Researcher: A phenylalanine sits out on a helix of our target, a DUF7662 domain-containing protein from Paenibacillus, where it faces a 94-residue minibinder.

The target sequence is: MNDYKPLGRYLFGQSKQTVTLTFEEVERILGFKLPPSATMQPHWWSNTILDSSSQSIAWLKAFWRVSRVELGQRKRVTFVRSEIA

The starting binder is: SREDRLFAEYDRSFAEKEPFFERLERKGKRITKAEKERFIDLGWELLDLVSDIIRALRDIKRAGGGKTPSYLIARRELFAILRELRRKKKAFLD

Predicted complex (target, then binder):
Amino acid sequence: MNDYKPLGRYLFGQSKQTVTLTFEEVERILGFKLPPSATMQPHWWSNTILDSSSQSIAWLKAFWRVSRVELGQRKRVTFVRSEIA
Amino acid sequence: SREDRLFAEYDRSFAEKEPFFERLERKGKRITKAEKERFIDLGWELLDLVSDIIRALRDIKRAGGGKTPSYLIARRELFAILRELRRKKKAFLD
Repeated sequence: MNDYKPLGRYLFGQSKQTVTLTFEEVERILGFKLPPSATMQPHWWSNTILDSSSQSIAWLKAFWRVSRVELGQRKRVTFVRSEIA
Repeated sequence: SREDRLFAEYDRSFAEKEPFFERLERKGKRITKAEKERFIDLGWELLDLVSDIIRALRDIKRAGGGKTPSYLIARRELFAILRELRRKKKAFLD
């Protein structure tokens, strides 16, 4: 249903080693609100391309992986450059 | 098979873009901002096809076919594609 490709495309164009985004910034990039599971469950942000949920394909195929998720007041996710396999 | 068709679709799309990628390889540091933006667009088109391949392989694995020779070959091809696209991204955008 929801399309997470805009986040992947945004990351694909970034040349930095690390990108940290608030959930609000992620939602601005996506054009829709993150589901409750994304904001309540760190495993929603998993890093396994063939075993992870469909949303993670978007950033993993762009060669980024999640290094940290900060729930609660900070509400941020940090991506780092990834070597796939 | 679904994955064979998707790999063929990827190959056709890649072939259409290959002359441009070869030009960027030759230009190296002389790659312009406009050319980098074009690469991002074309690379993303290829990665959209890769998404379909990933989903097809996940479906096979979920159905219990993750140890078949055909799955293992397709997985190897998928990761070869991903490594090459990552190398191009690094070469052209970094």

How do they meet?

Modeller: All structures and binding effects here are computed, and none of these binders has been made or assayed. That phenylalanine, target Phe12, lies against the binder's second and third helices. Those helices also cover target Phe63 and a nonpolar patch of Ile49, Leu50 and Ile57, and form salt bridges with target Arg9, Asp51, Lys61 and Arg81. Each step is compared with the template, meaning the best design so far.

Researcher: Evaluate D94V: better binder, worse binder, or equivalent?

Modeller: A worse binder, by prediction. Asp94, at the binder's C-terminus, forms a salt bridge with target Arg81. Valine has no charge and finds no lasting partner. Binder Arg83 picks up target Ala85, which apparently does not compensate.

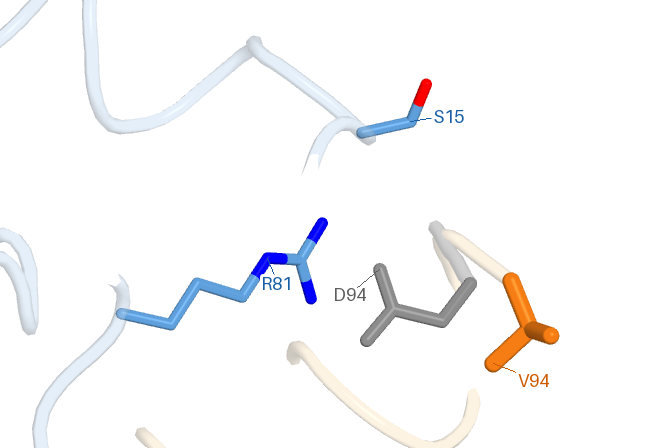
D94V near target Ser15 and Arg81, with the old side chain gray, the new one orange and target residues blue. In every panel, a dashed line is a polar contact in that particular model; some don't hold up in repeat predictions, and the text doesn't count them.

Researcher: Is Y71R expected to enhance or reduce affinity?

Modeller: It is expected to reduce it sharply. Tyr71, on binder helix 3, only grazes target Leu50, yet the arginine variant cannot be placed reliably. So slight a contact does not explain the loss, though the ring may support the binder's own fold.

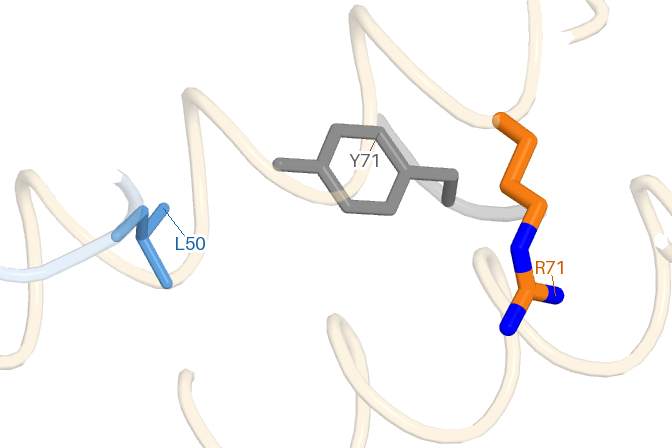
Y71R laid onto the earlier design's pose, beside target Leu50.

Researcher: Label K89L as a gain, a loss, or neutral for binding.

Modeller: A predicted loss. Lys89, on binder helix 3, rests against target Phe12, close to the like charge of target Arg81. Leucine keeps the packing and removes that repulsion, but its neighbours shift. Binder Leu93 meets Phe12 and binder Asp94 hydrogen-bonds to target Gln17, while binder Phe39 leaves Phe12. That lost aromatic contact may outweigh the gains.

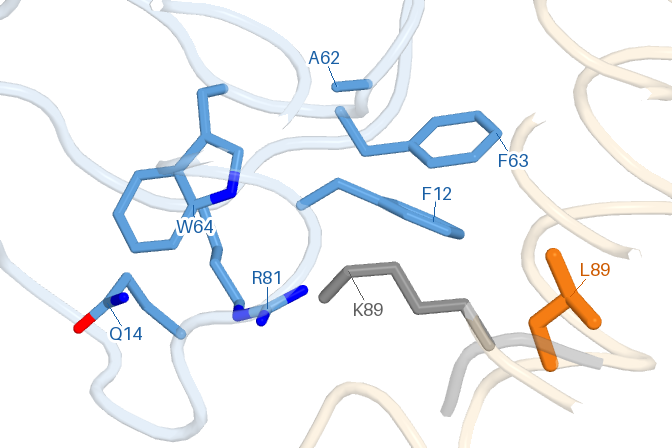
K89L among target Phe12, Phe63, Trp64 and Arg81.

Researcher: With F39R, would the binder hold the target more firmly?

Modeller: No, far less firmly in the model. Phe39, on binder helix 2, lies against target Phe12, and with arginine there is no trustworthy bound arrangement. A charged group probably suits this aromatic contact poorly.

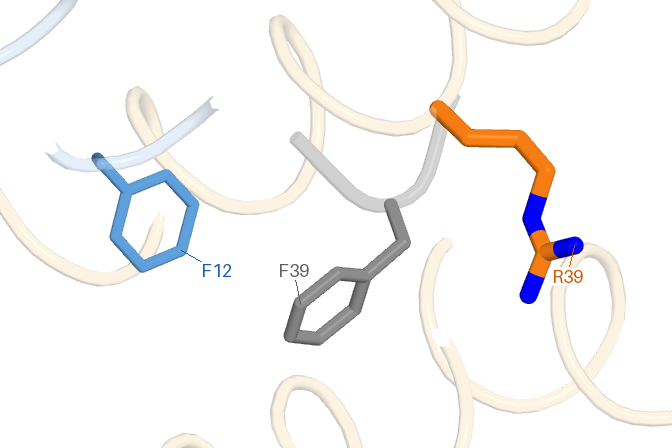
F39R beside target Phe12.

Researcher: Classify binding with R83P+K89L as increased, decreased, or unchanged.

Modeller: Decreased, as computed. Binder position 83 has no stable target contact before or after, though proline can distort its helix. Leu89 keeps target Phe12, which again gains binder Leu93 and loses Phe39. Binder Ile40 also leaves target Gly13. K89L is unfavorable alone, so the proline's share is unclear.

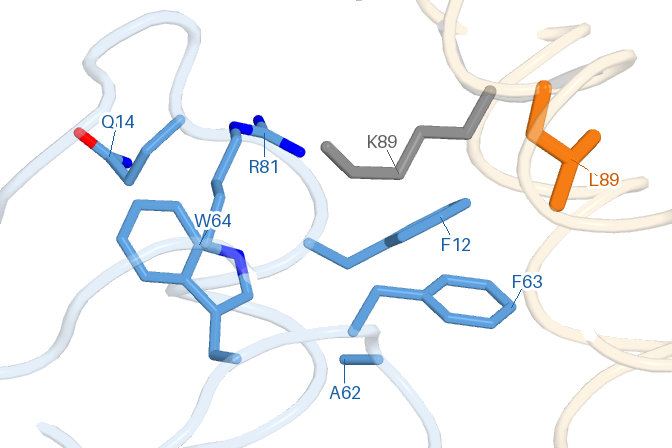
K89L, from R83P+K89L, among target Phe12, Phe63, Trp64 and Arg81.

Researcher: Which direction does binding move with R23E?

Modeller: Nowhere; the prediction stays about flat, and the template stands. Neither side chain, on binder helix 1, engages the target, which probably makes the charge reversal tolerable. Elsewhere, binder Arg83 gains target Ala85 and binder Leu82 loses target Ile84.

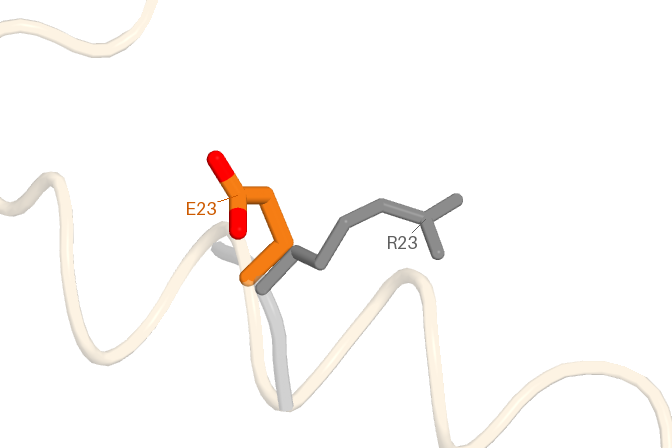
R23E, with no target residue near enough to draw.

Researcher: Does L47I+D94T make a better, worse or equivalent binder?

Modeller: A much worse one, by prediction, with no dependable pose. Leu47, on binder helix 2, nestles among target Phe12, Lys61 and Phe63, with a backbone hydrogen bond to that lysine. Isoleucine branches nearer the backbone and may fit badly, while threonine cannot replace Asp94's salt bridge to target Arg81. Either substitution could contribute.

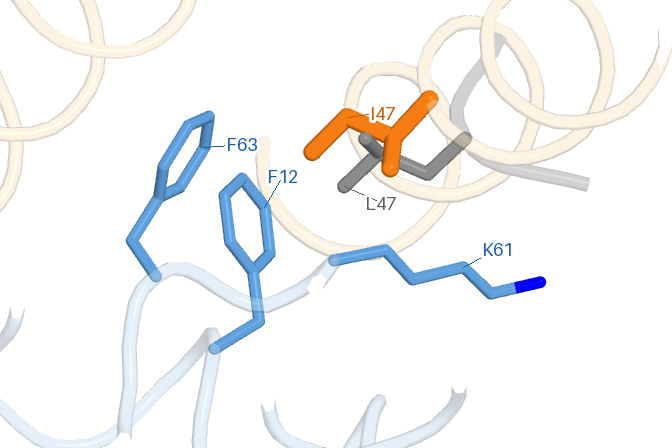
L47I among target Phe12, Lys61 and Phe63.

Researcher: Should we expect I40N to enhance or reduce affinity?

Modeller: Neither is expected, so Ile40 stays. On binder helix 2, it touches target Phe12 and Gly13. Asparagine keeps Phe12, gives up Gly13 and hydrogen-bonds to target Arg9, apparently an even trade of packing for polar contact.

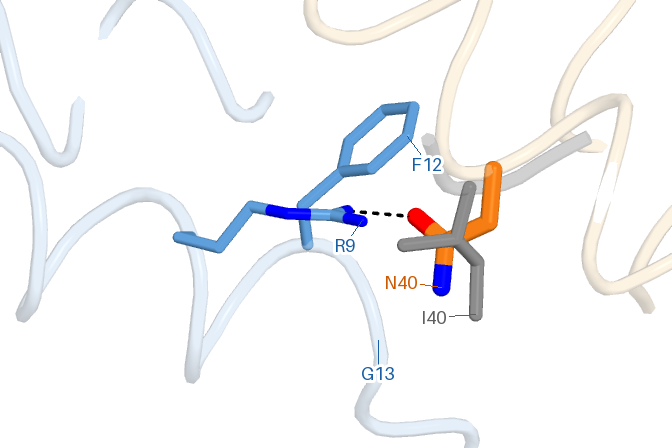
I40N beside target Arg9, Phe12 and Gly13.

Researcher: Is W44E+F79Q a gain, a loss, or neutral?

Modeller: A computed loss, and the variant's placement is uncertain. Trp44, on binder helix 2, spans target Lys5, Gly8, Arg9, Phe12, Lys61 and Ala62. Phe79, on helix 3, covers target Ile49, Leu50 and Ile84. Smaller polar side chains probably cannot replace those broad rings, but their separate effects are unknown.

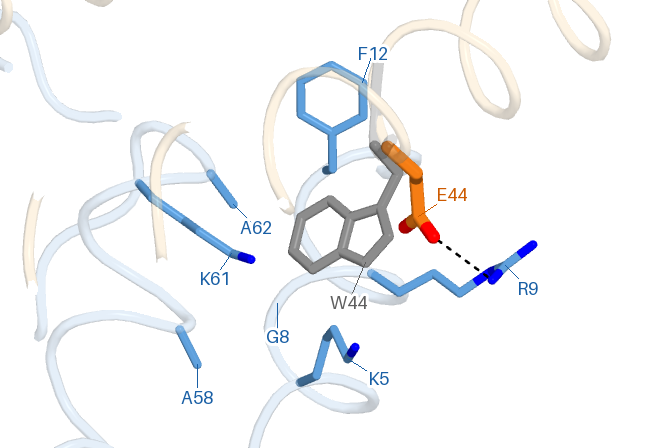
W44E facing target Lys5, Arg9, Phe12 and Lys61.

Researcher: Would D48N give the binder a firmer hold?

Modeller: Yes, a firmer one in the model, and this becomes the template. Asp48, on binder helix 2, forms a salt bridge with target Lys61, and asparagine makes a hydrogen bond instead. A neutral amide may keep the partnership while costing less to withdraw from water.

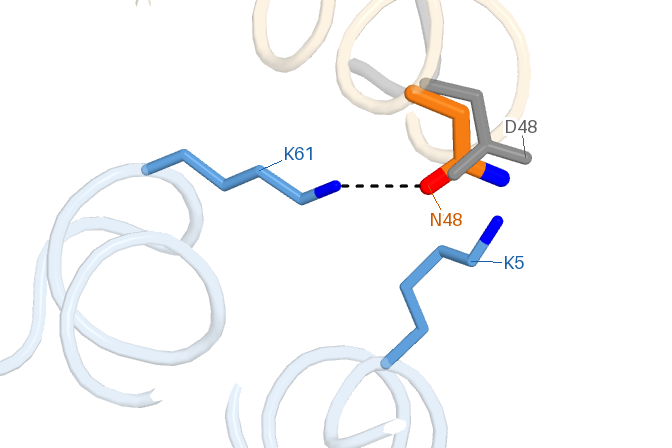
D48N near target Lys5 and Lys61.

Researcher: Is binding increased, decreased, or unchanged by R83I+L93K?

Modeller: Greatly decreased, by prediction. On binder helix 3, Arg83 leans on target Ala85 in this template, and Leu93 brushes target Phe12. Neither replacement keeps a lasting contact, and binder Arg86 loses target Glu83. This end of the helix may loosen, though neither substitution can be singled out.

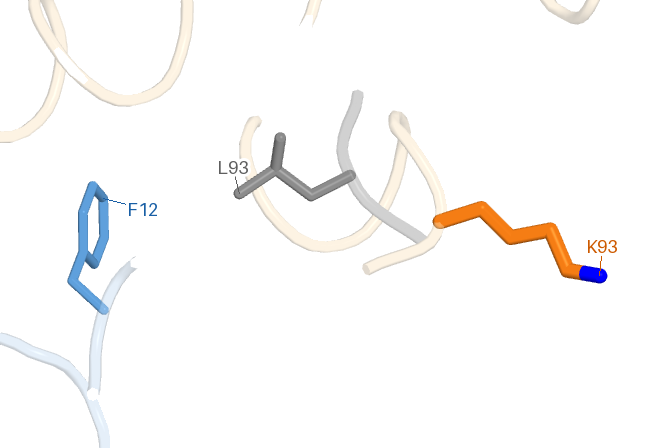
L93K beside target Phe12.

Researcher: Which way does binding go with R38E+D94E?

Modeller: Upward, as modelled, and both enter the template. Position 38, on binder helix 2, has no stable target contact either way. Glu94 keeps the salt bridge to target Arg81 and, being longer, also packs against it. That may help, as may a more negative binder facing a basic surface, but the credit cannot be divided.

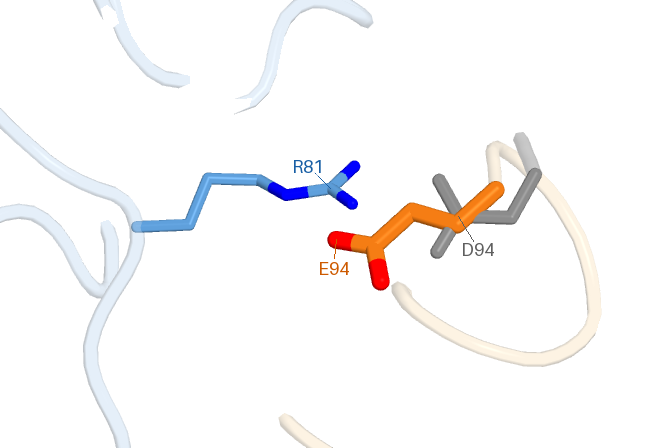
D94E beside target Arg81.

Researcher: Evaluate I73S: better, worse, or equivalent?

Modeller: Equivalent in predicted binding, so it is not kept. Neither isoleucine nor serine engages the target from this spot on binder helix 3, which fits the lack of effect.

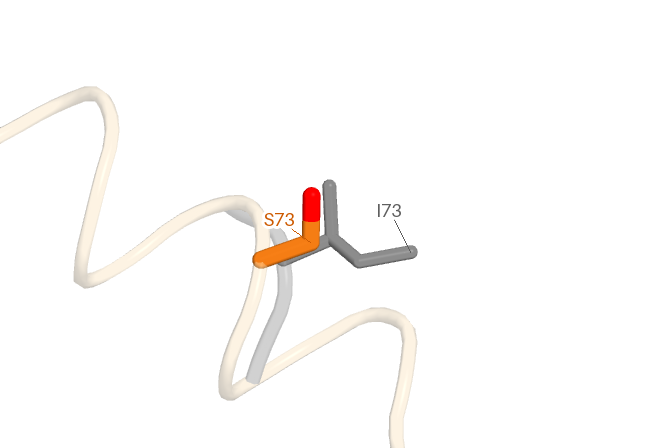
I73S, with no target residue close enough to show.

Researcher: Is I54T expected to be affinity-enhancing or affinity-reducing?

Modeller: Expected to be strongly reducing. Ile54, on binder helix 2, sits against target Ile49 and Ile57, whereas threonine reaches only Ile57. It probably leaves a gap and puts a hydroxyl in nonpolar surroundings.

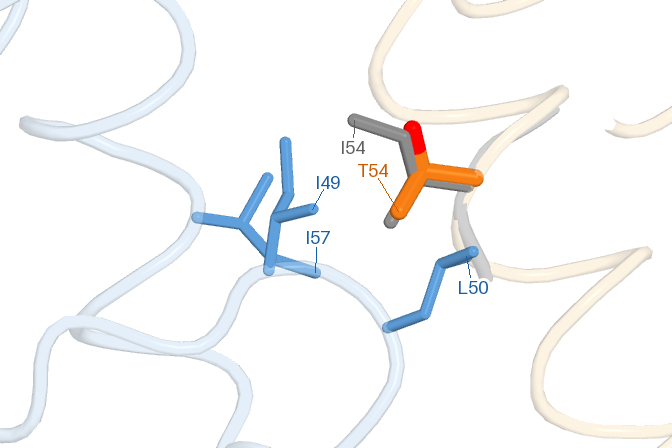
I54T against target Ile49, Leu50 and Ile57.

Researcher: How would you label I40T+D41G: gain, loss, or neutral?

Modeller: A modelled loss. Binder Ile40 touches target Arg9, Phe12 and Gly13 in this template, and threonine retains only Phe12. Next along helix 2, Asp41 forms a salt bridge with Arg9, which glycine hardly reaches. Lost packing, lost charge pairing and a more flexible helix could all contribute.

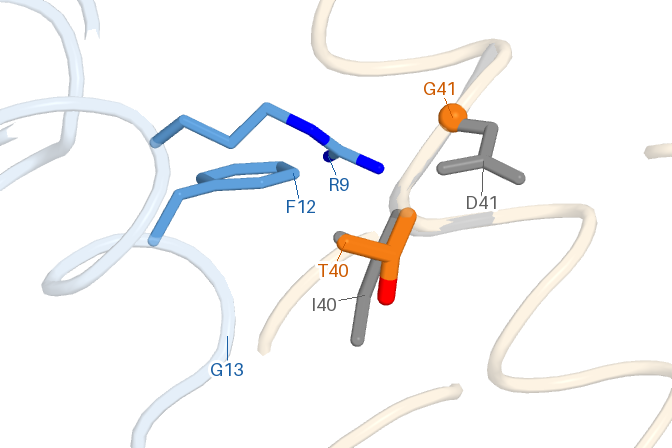
I40T+D41G beside target Arg9, Phe12 and Gly13.

Researcher: Would the binder hold on more firmly with R58L+R86A?

Modeller: No, less firmly, by prediction. Arg58, on binder helix 2, hydrogen-bonds to the backbone of target Ser52 and Ser53, and Arg86, on helix 3, to that of target Ser82. Their replacements still touch target Leu50 and Phe63 respectively, but cannot make those bonds. Binder Leu78 gains Leu50, while binder Trp44 and Leu82 lose target Ala62 and Ile84. Together, the arginines seem to anchor the target's loops.

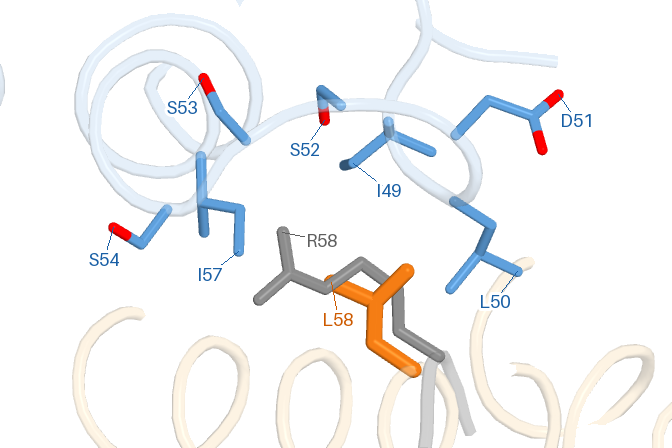
R58L near target Leu50, Ser52, Ser53 and Ile57.

Researcher: Classify the effect of F79W on binding.

Modeller: Essentially unchanged, as computed, so Phe79 remains on binder helix 3. Tryptophan keeps target Ile49 but exchanges Leu50 and Ile84 for Ala85. The larger ring seems to offer different but comparable packing.

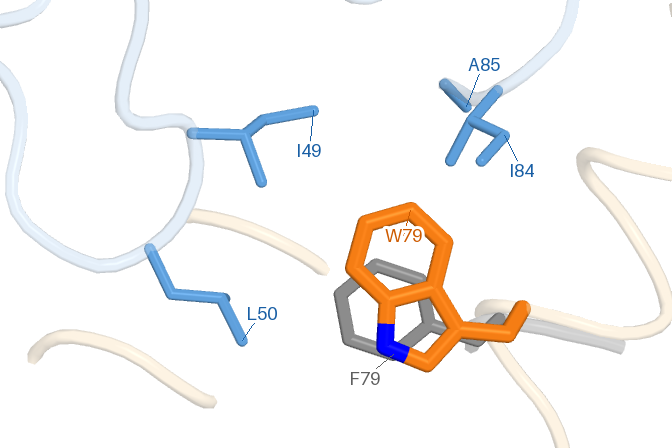
F79W among target Ile49, Leu50, Ile84 and Ala85.

Researcher: In which direction does K89R+E94D move binding?

Modeller: In neither; predicted binding stays about level, and the template is retained. Binder Arg89 keeps target Phe12, loses Phe63 and adds hydrogen bonds to the backbone of Phe12 and Gln14, still close to the positive target Arg81. Binder Asp94 keeps the salt bridge to Arg81 but loses the packing. The effects may cancel, or both may be small.

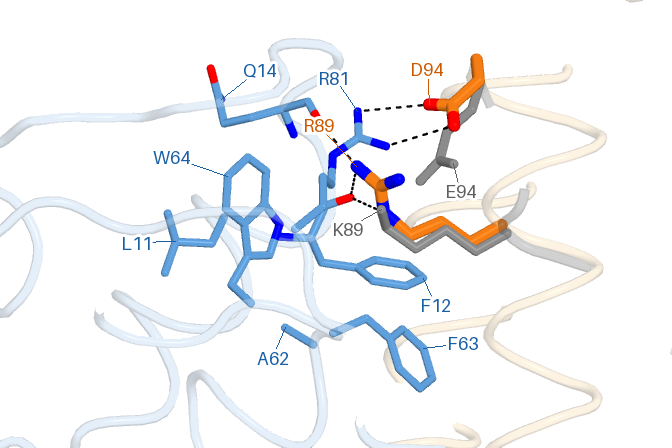
K89R+E94D near target Phe12, Gln14, Phe63 and Arg81.

Researcher: Evaluate S51E: better binder, worse binder, or equivalent?

Modeller: A better binder, by prediction, and it becomes the template. Ser51, on binder helix 2, touches and hydrogen-bonds to target Lys61. Glutamate forms salt bridges with target Lys5 and Lys61 and lies against Ile57 and Lys61. Binder Asn48 and Arg55 gain packing on target Lys5 and Ile57 respectively, while binder Ile40 loses target Arg9. Longer reach and a negative charge probably suit these neighbouring lysines.

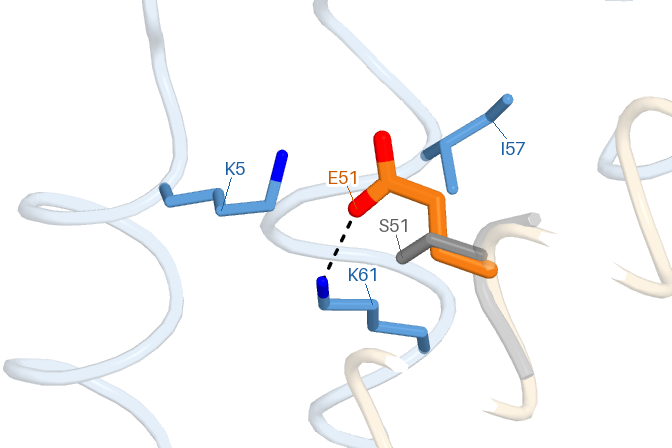
S51E among target Lys5, Ile57 and Lys61.

Researcher: Which design is best overall?

Modeller: The one carrying R38E+D48N+S51E+D94E. Its predicted binding is far better than that of the start, and its interface is modelled with confidence.

Its sequence is: SREDRLFAEYDRSFAEKEPFFERLERKGKRITKAEKEEFIDLGWELLNLVEDIIRALRDIKRAGGGKTPSYLIARRELFAILRELRRKKKAFLE

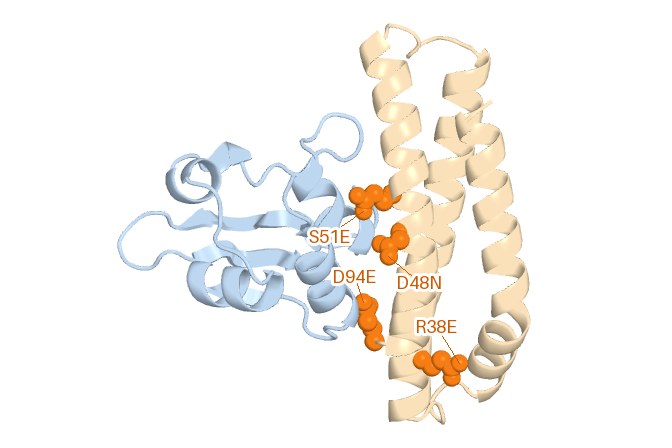
The whole final complex, with the target pale blue, the binder pale orange and side chains that differ from the start as orange spheres.

Researcher: What does this target want from a binder?

Modeller: The predictions favor a nonpolar centre on binder helices 2 and 3. Trp44 and Leu47 cover the region around target Phe12, and binder Leu82 and Leu85 meet target Phe63, although no step isolates these residues. Binder position 54 does best with isoleucine's reach across target Ile49 and Ile57, and position 79 accepts either phenylalanine or tryptophan.

Around that centre, they favor acidic binder side chains facing the target's basic ones: Asp41 at Arg9, Glu51 at Lys5 and Lys61, and Glu94, or perhaps aspartate, at Arg81. More charge is not always preferred, since neutral asparagine outranks aspartate at binder position 48. Binder Arg58 and Arg86, taken together, are favored for reaching the backbone of the target's loops.

They disfavor arginine at binder positions 39 and 71, threonine at 54, leucine at 89 and valine at 94. Positions 23 and 73 tolerate the substitutions tried, but Tyr71 shows that a binder residue with little target contact is not necessarily free to change.